Editing a nanobody against a cyanobacterial acylphosphatase

The starting design is a 123-residue nanobody that sits against a helix and a neighbouring strand of its target, an acylphosphatase from Cyanophyceae.

Target sequence: MVPSNSSTSSSAICQHAIISGRVQGVGYRYTTQEQATRLGLVGWVRNLPDGQVEAMVEGDRTQVQKLVDWLDSGPPAARVESVVIEEQSLQNFERFEIRRS

Starting nanobody: QVQLVESGGGLVQAGGSLRLSCAASGRTIEDLRMAWFRQAPGKEREFVAAVLRGGGTYYADSVKGRFTISRDNAKNTVFLQMNSLKPEDTAVYYCAAKTRAGDLTEPENYDYWGQGTQVTVSS

Predicted complex (target, then binder):
């Protein structure tokens, strides 16, 4: 008899983020994808028509918190003025992608 | 070079509410990520909640839905509204601040700490 392994517990979370400031045209989406992939996270990032950046970030709670903390700094050329975060239900994304829409 | 002073702790019955304040001086908190940690007798300091520079908030699972962290940059103050308090919330509560990105839940990533305020929840 082999005990069930419960280490796959529900530590995963999903966060929705809206990032404002000088955040488009500065490598923000590319760098966000790099950071998310390194942390083993899934979801997406996109530019919004009004100049903001929007992201959905899903994965292990600790790693999501690392990424979201990074978002309010961004890449060197960015000037982040705000990051608005809202928890979402798990979406079960398969990879982290840059979206056009 | 920021000093943090917590207040608002005390004795409260289970199910009650308290609001903690963390007054900062020496520099504005506008550029800081702010957090609350707590330490119960015989335990390690544990993460409670954080608020990022842009207002994003994070909570430990044990307090989610009951506690609310907020910041008032104009008053240079961070708050923790604690509702539906339980005896297991009994601890010294510490305000903390950091300048750099990093794991929000690790005490080692925080540069500035208050001296703490006691919260005791009686059953």
């Amino acid at each position: 008899m082999v005990p069930s392994n419960s280490s796959t517990s529900s530590s995963a979370i999903c966060q929705h983020a809206i990032i404002s400031g000088r955040v488009q045209g500065v490598g923000y989406r590319y760098t966000t994808q790099e950071q998310a992939t390194r942390l083993g996270l899934v979801g997406w990032v996109r530019n919004l028509p009004d100049g903001q950046v929007e992201a959905m970030v899903e994965g292990d709670r600790t790693q999501v918190q690392k990424l979201v903390d990074w978002l309010d700094s961004g890449p060197p050329a960015a000037r982040v003025e705000s990051v608005v975060i809202e928890e979402q239900s798990l979406q079960n994304f398969e990879r982290f992608e840059i979206r056009r829409s | 070079q920021v000093q943090l002073v917590e207040s608002g702790g005390g004795l409260v019955q289970a199910g009650g509410s308290l609001r903690l304040s963390c007054a900062a001086s020496g520099r504005t908190i506008e550029d800081l990520r702010m957090a609350w940690f707590r330490q119960a007798p015989g335990k390690e300091r544990e993460f409670v909640a954080a608020v990022l520079r842009g207002g994003g908030t994070y909570y430990a699972d044990s307090v989610k839905g009951r506690f609310t962290i907020s910041r008032d940059n104009a008053k240079n103050t961070v708050f923790l509204q604690m509702n539906s308090l339980k005896p297991e919330d009994t601890a010294v509560y510490y305000c903390a601040a950091k300048t750099r990105a990093g794991d929000l839940t690790e005490p080692e990533n925080y540069d500035y700490w208050g001296q703490g305020t006691q919260v005791t929840v009686s059953s």

Numbering runs sequentially along each chain, without an antibody scheme. The nanobody's Arg33 in CDR1, Arg53 in CDR2 and Lys98 in CDR3 form salt bridges with the target's helical Asp69 and Asp72. Its Leu52, Tyr58 and Leu104 rest on the same helix, while its Gly56 makes a backbone hydrogen bond to the target's strand at Val83. Every structure and binding outcome here is a prediction, with no affinity measurement behind it.

Edits are always to the nanobody, and each mutant is built on and compared with the current lead, initially the starting design.

1. Problem: Gly54 in CDR2 only grazes the target's Ser82 and Val83. What does G54A do? Solution: It is predicted to boost binding and becomes the current lead. Ala54 packs against both strand residues and hydrogen-bonds through its backbone to the target's Asp72, although the nanobody's Gly56 loses its bond to Val83. The added methyl group probably fills a small gap.

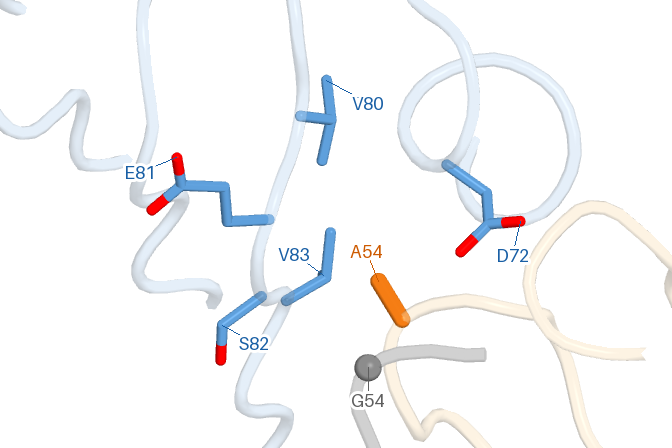
G54A beside target Asp72, Ser82 and Val83, with the old side chain gray, the new one orange and the target's residues blue. Throughout, dashed lines are the polar contacts of just the one model drawn; some don't hold up in repeat predictions, and the text doesn't count them.

2. Problem: The backbone of Gly102 in CDR3 hydrogen-bonds to the target's Asp69. How does G102S fare? Solution: Predicted affinity is far lower, and the mutant has no reliable pose. With the backbone so near the target, even a small side chain may crowd the site or disfavor the loop's shape.

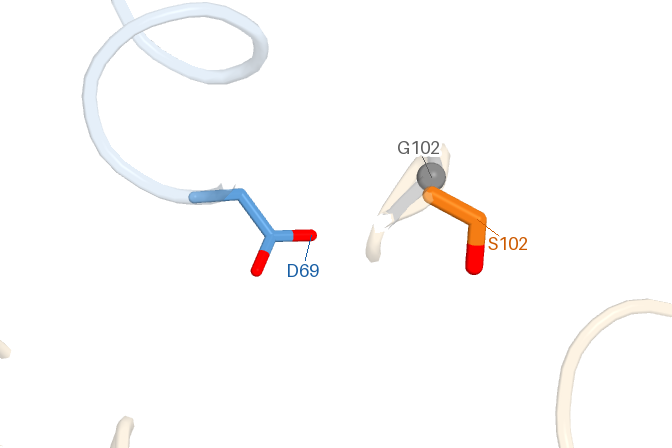
G102S overlaid on the earlier pose, with target Asp69.

3. Problem: Asp103 in CDR3 lies against the target's Lys66. What follows from D103N? Solution: The edit is predicted to diminish binding sharply, leaving the placement uncertain. Asparagine keeps roughly the same shape without the charge, which suggests that attraction to the lysine matters, even though the pair is not modelled as a salt bridge.

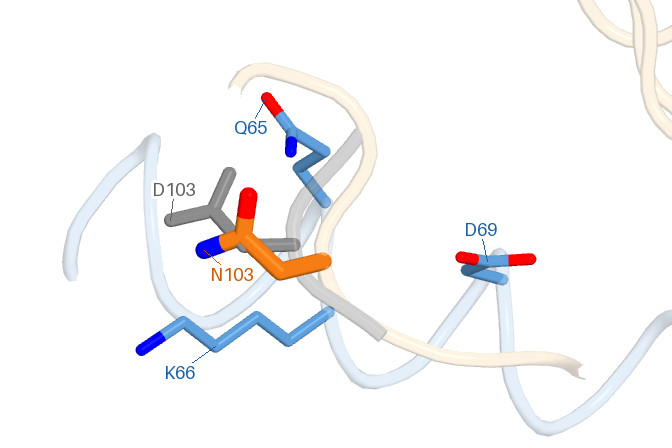
D103N overlaid on the earlier pose, near target Gln65, Lys66 and Asp69.

4. Problem: Leu52 in CDR2 packs against the target's Val68, Asp69 and Asp72, and the nanobody's Asp103 against Lys66. What is the effect of L52R/D103H? Solution: Predicted affinity is much lower, with no dependable pose. Arginine may fit poorly in the leucine's space, and histidine gives up the negative charge, but their effects cannot be separated.

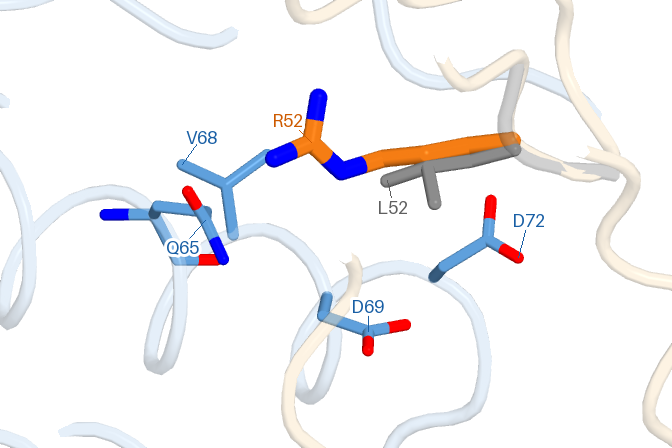
L52R overlaid on the earlier pose, among target Gln65, Val68, Asp69 and Asp72.

5. Problem: D103V puts a branched, nonpolar side chain where the nanobody's aspartate meets the target's Lys66. How does it compare? Solution: It is predicted to diminish binding, though less severely than D103N, and its pose is also uncertain. All three replacements remove the acid, consistent with a preference for negative charge here. Why valine costs less is unclear.

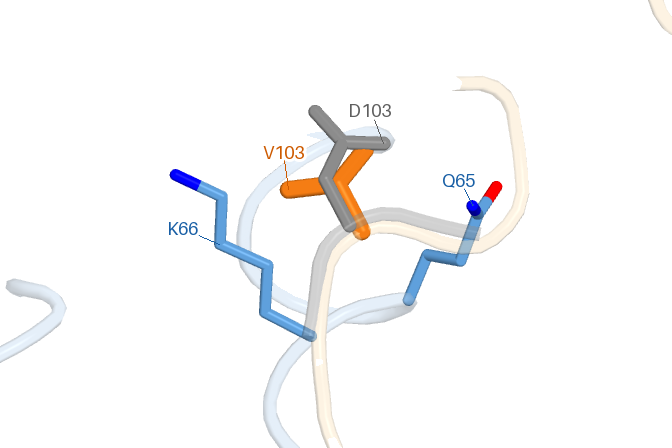
D103V with target Gln65 and Lys66.

6. Problem: What happens with G102D, at the CDR3 glycine whose backbone bonds to the target's Asp69? Solution: Predicted affinity is far lower, and no convincing pose emerges. Two neighbouring acids could repel, but neutral serine also fares badly, so the simpler inference is that this position needs glycine's small size or flexibility.

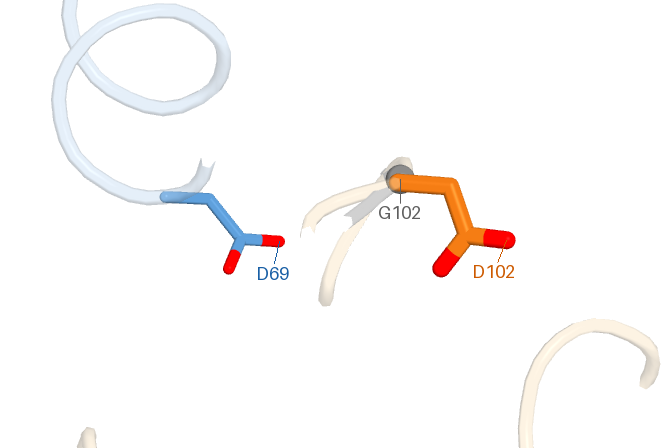
G102D overlaid on the earlier pose, with target Asp69.

7. Problem: Lys98 in CDR3 forms a salt bridge with the target's Asp69. What does K98R change? Solution: Predicted affinity is higher, and this mutant takes over as the current lead. Arg98 keeps the bridge, and its broad guanidinium group may engage the carboxylate better. Elsewhere, the nanobody's Leu52 and Tyr58 lose contact with the target's Val68, and framework Asp61 loses a salt bridge to the target's Arg61, so those contacts appear dispensable.

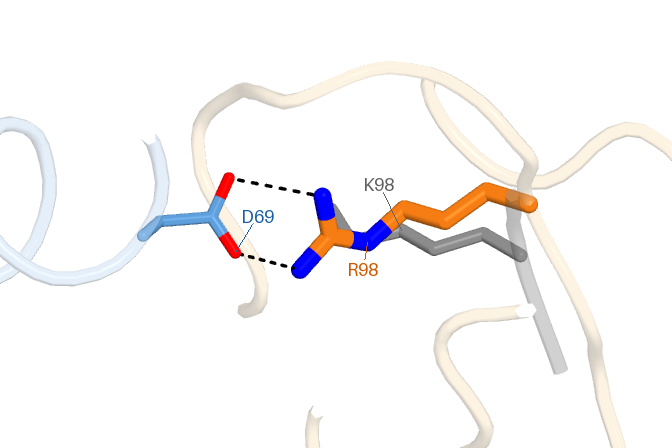
K98R with target Asp69.

8. Problem: Arg33 in CDR1 forms salt bridges with the target's Asp69 and Asp72, packs against Asp69, and hydrogen-bonds to that residue's backbone and to Ser73. How does R33Y perform? Solution: It is predicted to diminish binding greatly, and the complex cannot be modelled with confidence. A rigid, neutral ring is probably a poor substitute for a flexible cation serving two acids.

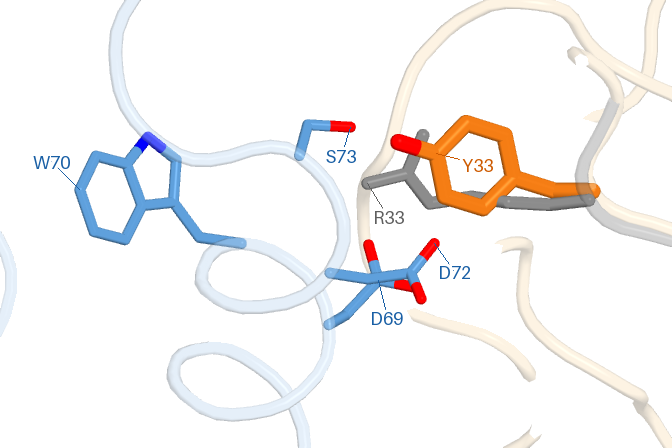
R33Y overlaid on the earlier pose, near target Asp69, Trp70, Asp72 and Ser73.

9. Problem: The nanobody's Leu52 rests on the target's Asp69 and Asp72, and its Arg98 pairs with Asp69. What comes of L52Y/R98Y? Solution: Predicted affinity is much lower, without a trustworthy pose. The mutant removes a positive charge and brings two bulky rings to the acidic patch; either edit could be responsible.

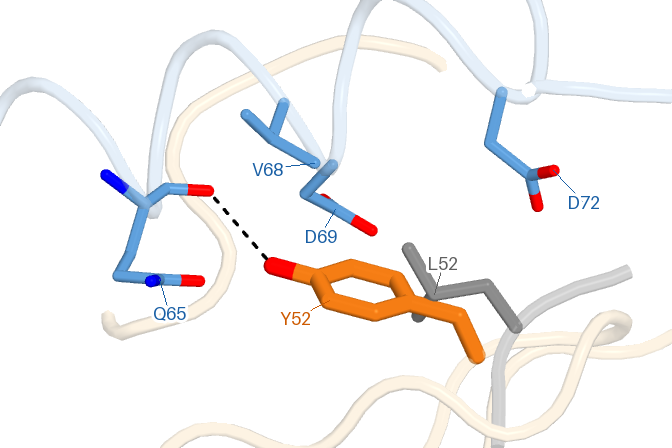
L52Y with target Gln65, Val68, Asp69 and Asp72.

10. Problem: Neither Leu32 in CDR1 nor Thr105 in CDR3 touches the target consistently. What does L32Y/T105R do? Solution: The pair is predicted to boost binding and is carried forward in the current lead. Neither new side chain makes a steady contact, so the contacts do not explain the gain. An effect on loop shape or overall charge is possible, and neither edit can be credited alone.

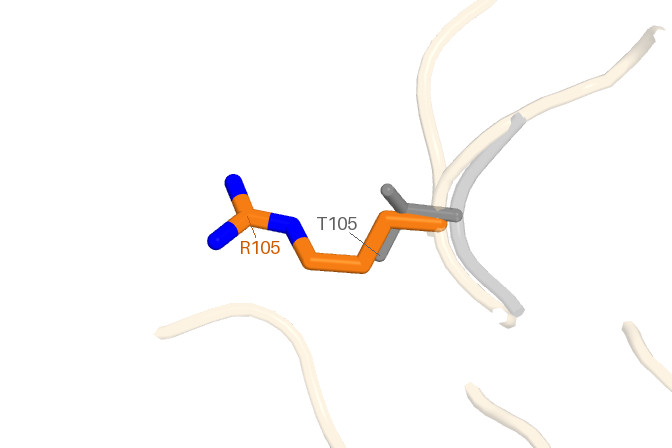
T105R, with no target residue close enough to be drawn.

11. Problem: R33K swaps the CDR1 arginine that engages the target's Asp69, Asp72 and Ser73 for another basic residue. What is the result? Solution: Predicted affinity is essentially unchanged, and the current lead keeps Arg33. Lysine reproduces both salt bridges, the hydrogen bonds and the packing. Set beside R33Y, this suggests that a positive charge on a long, flexible side chain is what counts.

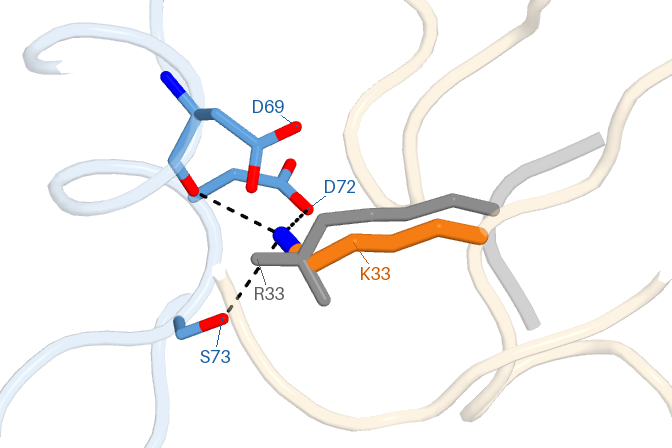
R33K with target Asp69, Asp72 and Ser73.

12. Problem: The nanobody's Leu52 lies on the target's Asp69 and Asp72, and its Leu104 in CDR3 on Gln65. How does L52M/L104I fare? Solution: It is predicted to diminish binding steeply. Met52 retains the leucine's contacts, but Ile104 leaves Gln65 and merely brushes Asp69, and the nanobody's Tyr58 loses Gln65 too. Lost packing on that glutamine is a plausible cause, though neither edit is tested alone.

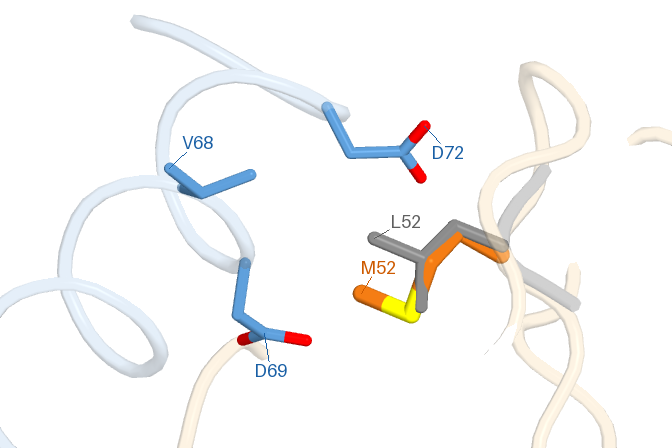
L52M with target Val68, Asp69 and Asp72.

13. Problem: The nanobody's Arg33 and Leu52 both meet the target's Asp69 and Asp72, through salt bridges and packing respectively. What about R33M/L52F? Solution: Predicted affinity is far lower, and the binding mode is unresolved. Methionine offers length without charge, while phenylalanine adds bulk against the helix. Either or both could account for the drop.

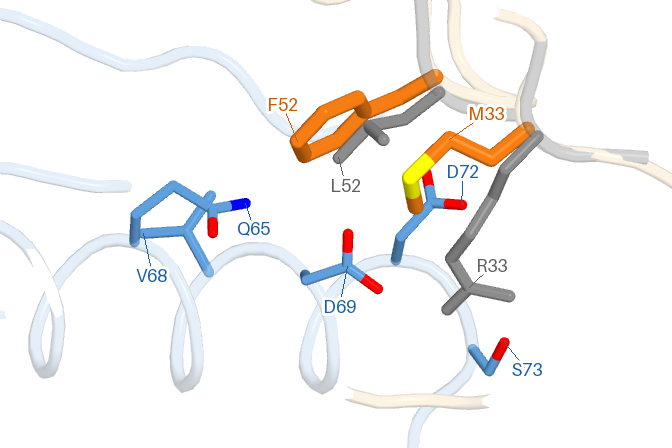
R33M/L52F overlaid on the earlier pose, near target Gln65, Val68, Asp69, Asp72 and Ser73.

14. Problem: Gly56 in CDR2 now has no steady target contact, while Leu104 in CDR3 packs against the target's Gln65. What follows from G56W/L104F? Solution: Predicted affinity is higher, and both edits join the current lead. Trp56 settles on the target's strand at Val84 and Ile85, and Phe104 maintains the Gln65 contact. Covering those nonpolar residues with a large ring is a likely benefit, but the gain belongs to the pair.

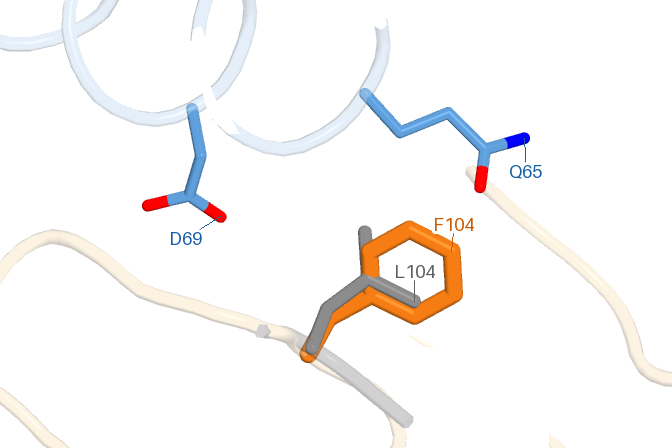
L104F with target Gln65 and Asp69.

15. Problem: L52K places a positive charge where the nanobody's leucine packs against the target's Asp69 and Asp72. How does it compare? Solution: It is predicted to diminish binding severely, and no reliable pose is found. Despite the nearby acids, this position seems to need leucine's compact, nonpolar shape, perhaps because the nanobody's Arg33 and Arg98 already supply positive charge.

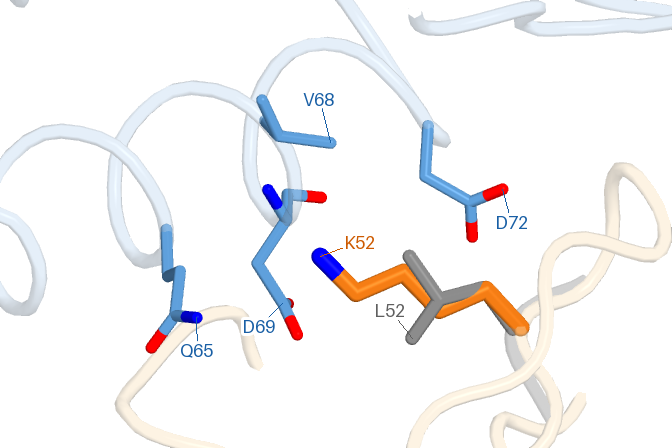
L52K overlaid on the earlier pose, among target Gln65, Val68, Asp69 and Asp72.

16. Problem: Arg98 forms a salt bridge with the target's Asp69. What happens when R98K restores the original CDR3 residue? Solution: Predicted affinity is much lower, and the pose becomes uncertain. This agrees in direction with the earlier K98R result. Lysine does form the bridge in the starting design, so the edited interface may depend more on arginine's reach and geometry.

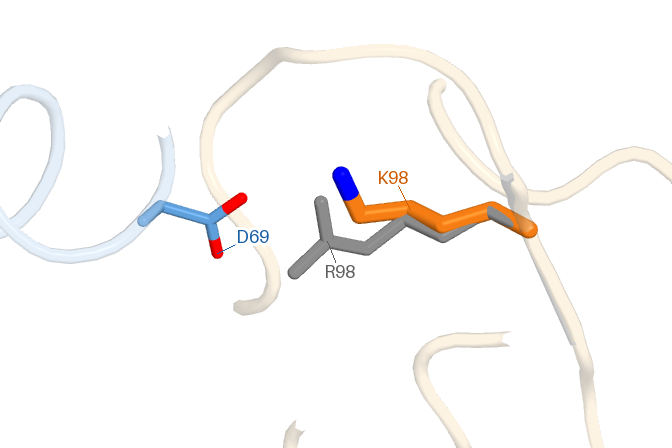
R98K overlaid on the earlier pose, with target Asp69.

17. Problem: L52G/R98K alters the nanobody's leucine on the target's Asp69 and Asp72, along with its arginine paired with Asp69. What is the effect? Solution: The mutant is predicted to diminish binding heavily and lacks a credible pose. Glycine may leave a cavity, but R98K alone already causes a large drop, so little can be inferred about L52G.

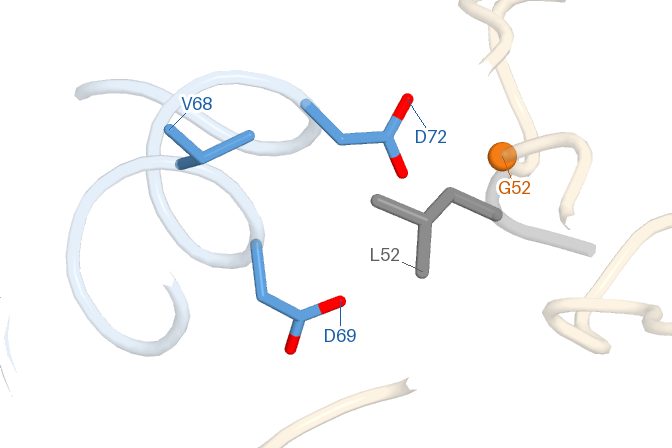
L52G with target Val68, Asp69 and Asp72.

18. Problem: The nanobody's Arg33 bonds to the target's Asp69, Asp72 and Ser73, and its Trp56 covers Val84 and Ile85. How does R33A/W56Y perform? Solution: Predicted affinity is far lower, with no settled pose. Alanine cannot make the salt bridges, echoing the other uncharged replacements at this position. Tyrosine may also cover the strand less fully, but its share is unknown.

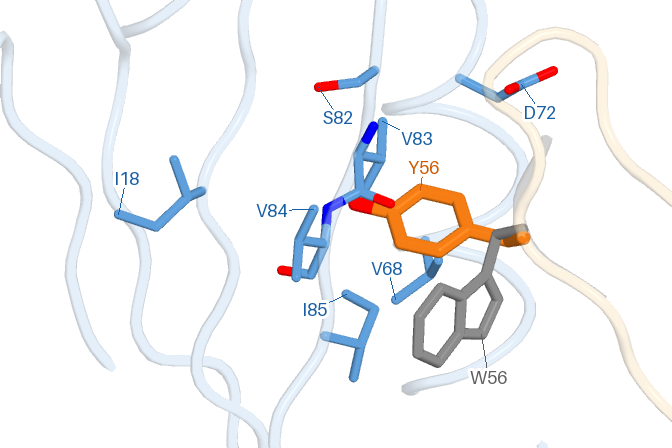
W56Y overlaid on the earlier pose, near target Val83, Val84 and Ile85.

The best design overall comes from mutant 14 and carries L32Y/G54A/G56W/K98R/L104F/T105R. Its predicted affinity is far higher than that of the starting design, and its interface is modelled with confidence. In this complex, the nanobody's Arg105 hydrogen-bonds to the target's Gln65, and its Ala101 packs against Trp70.

Final nanobody: QVQLVESGGGLVQAGGSLRLSCAASGRTIEDYRMAWFRQAPGKEREFVAAVLRAGWTYYADSVKGRFTISRDNAKNTVFLQMNSLKPEDTAVYYCAARTRAGDFREPENYDYWGQGTQVTVSS

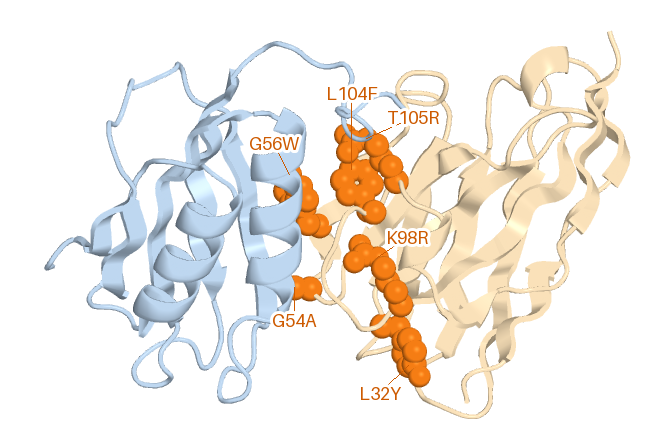
The whole final complex, with the target pale blue, the nanobody pale orange and side chains that differ from the start as orange spheres.

The predictions favor a binder organized around the target's Asp69 and Asp72. On the nanobody, that means arginine or lysine at 33, arginine at 98, and leucine at 52 for packing. Arg53 and the backbone of Ala54 add hydrogen bonds to the target's Asp72, while Gly102 brings its backbone up to Asp69.

Around this core, the predictions favor nanobody Asp103 beside the target's Lys66, Tyr58 and Phe104 against its Gln65, and Ala54 and Trp56 along its strand from Ser82 to Ile85. Support for Trp56 and Phe104 comes only as a pair, as it does for Tyr32 and Arg105. The changes to avoid in the nanobody are removing the charge at 33 or 103, adding a side chain at 102, returning to lysine at 98, putting a positive charge at 52, and giving up the packing on the target's Gln65.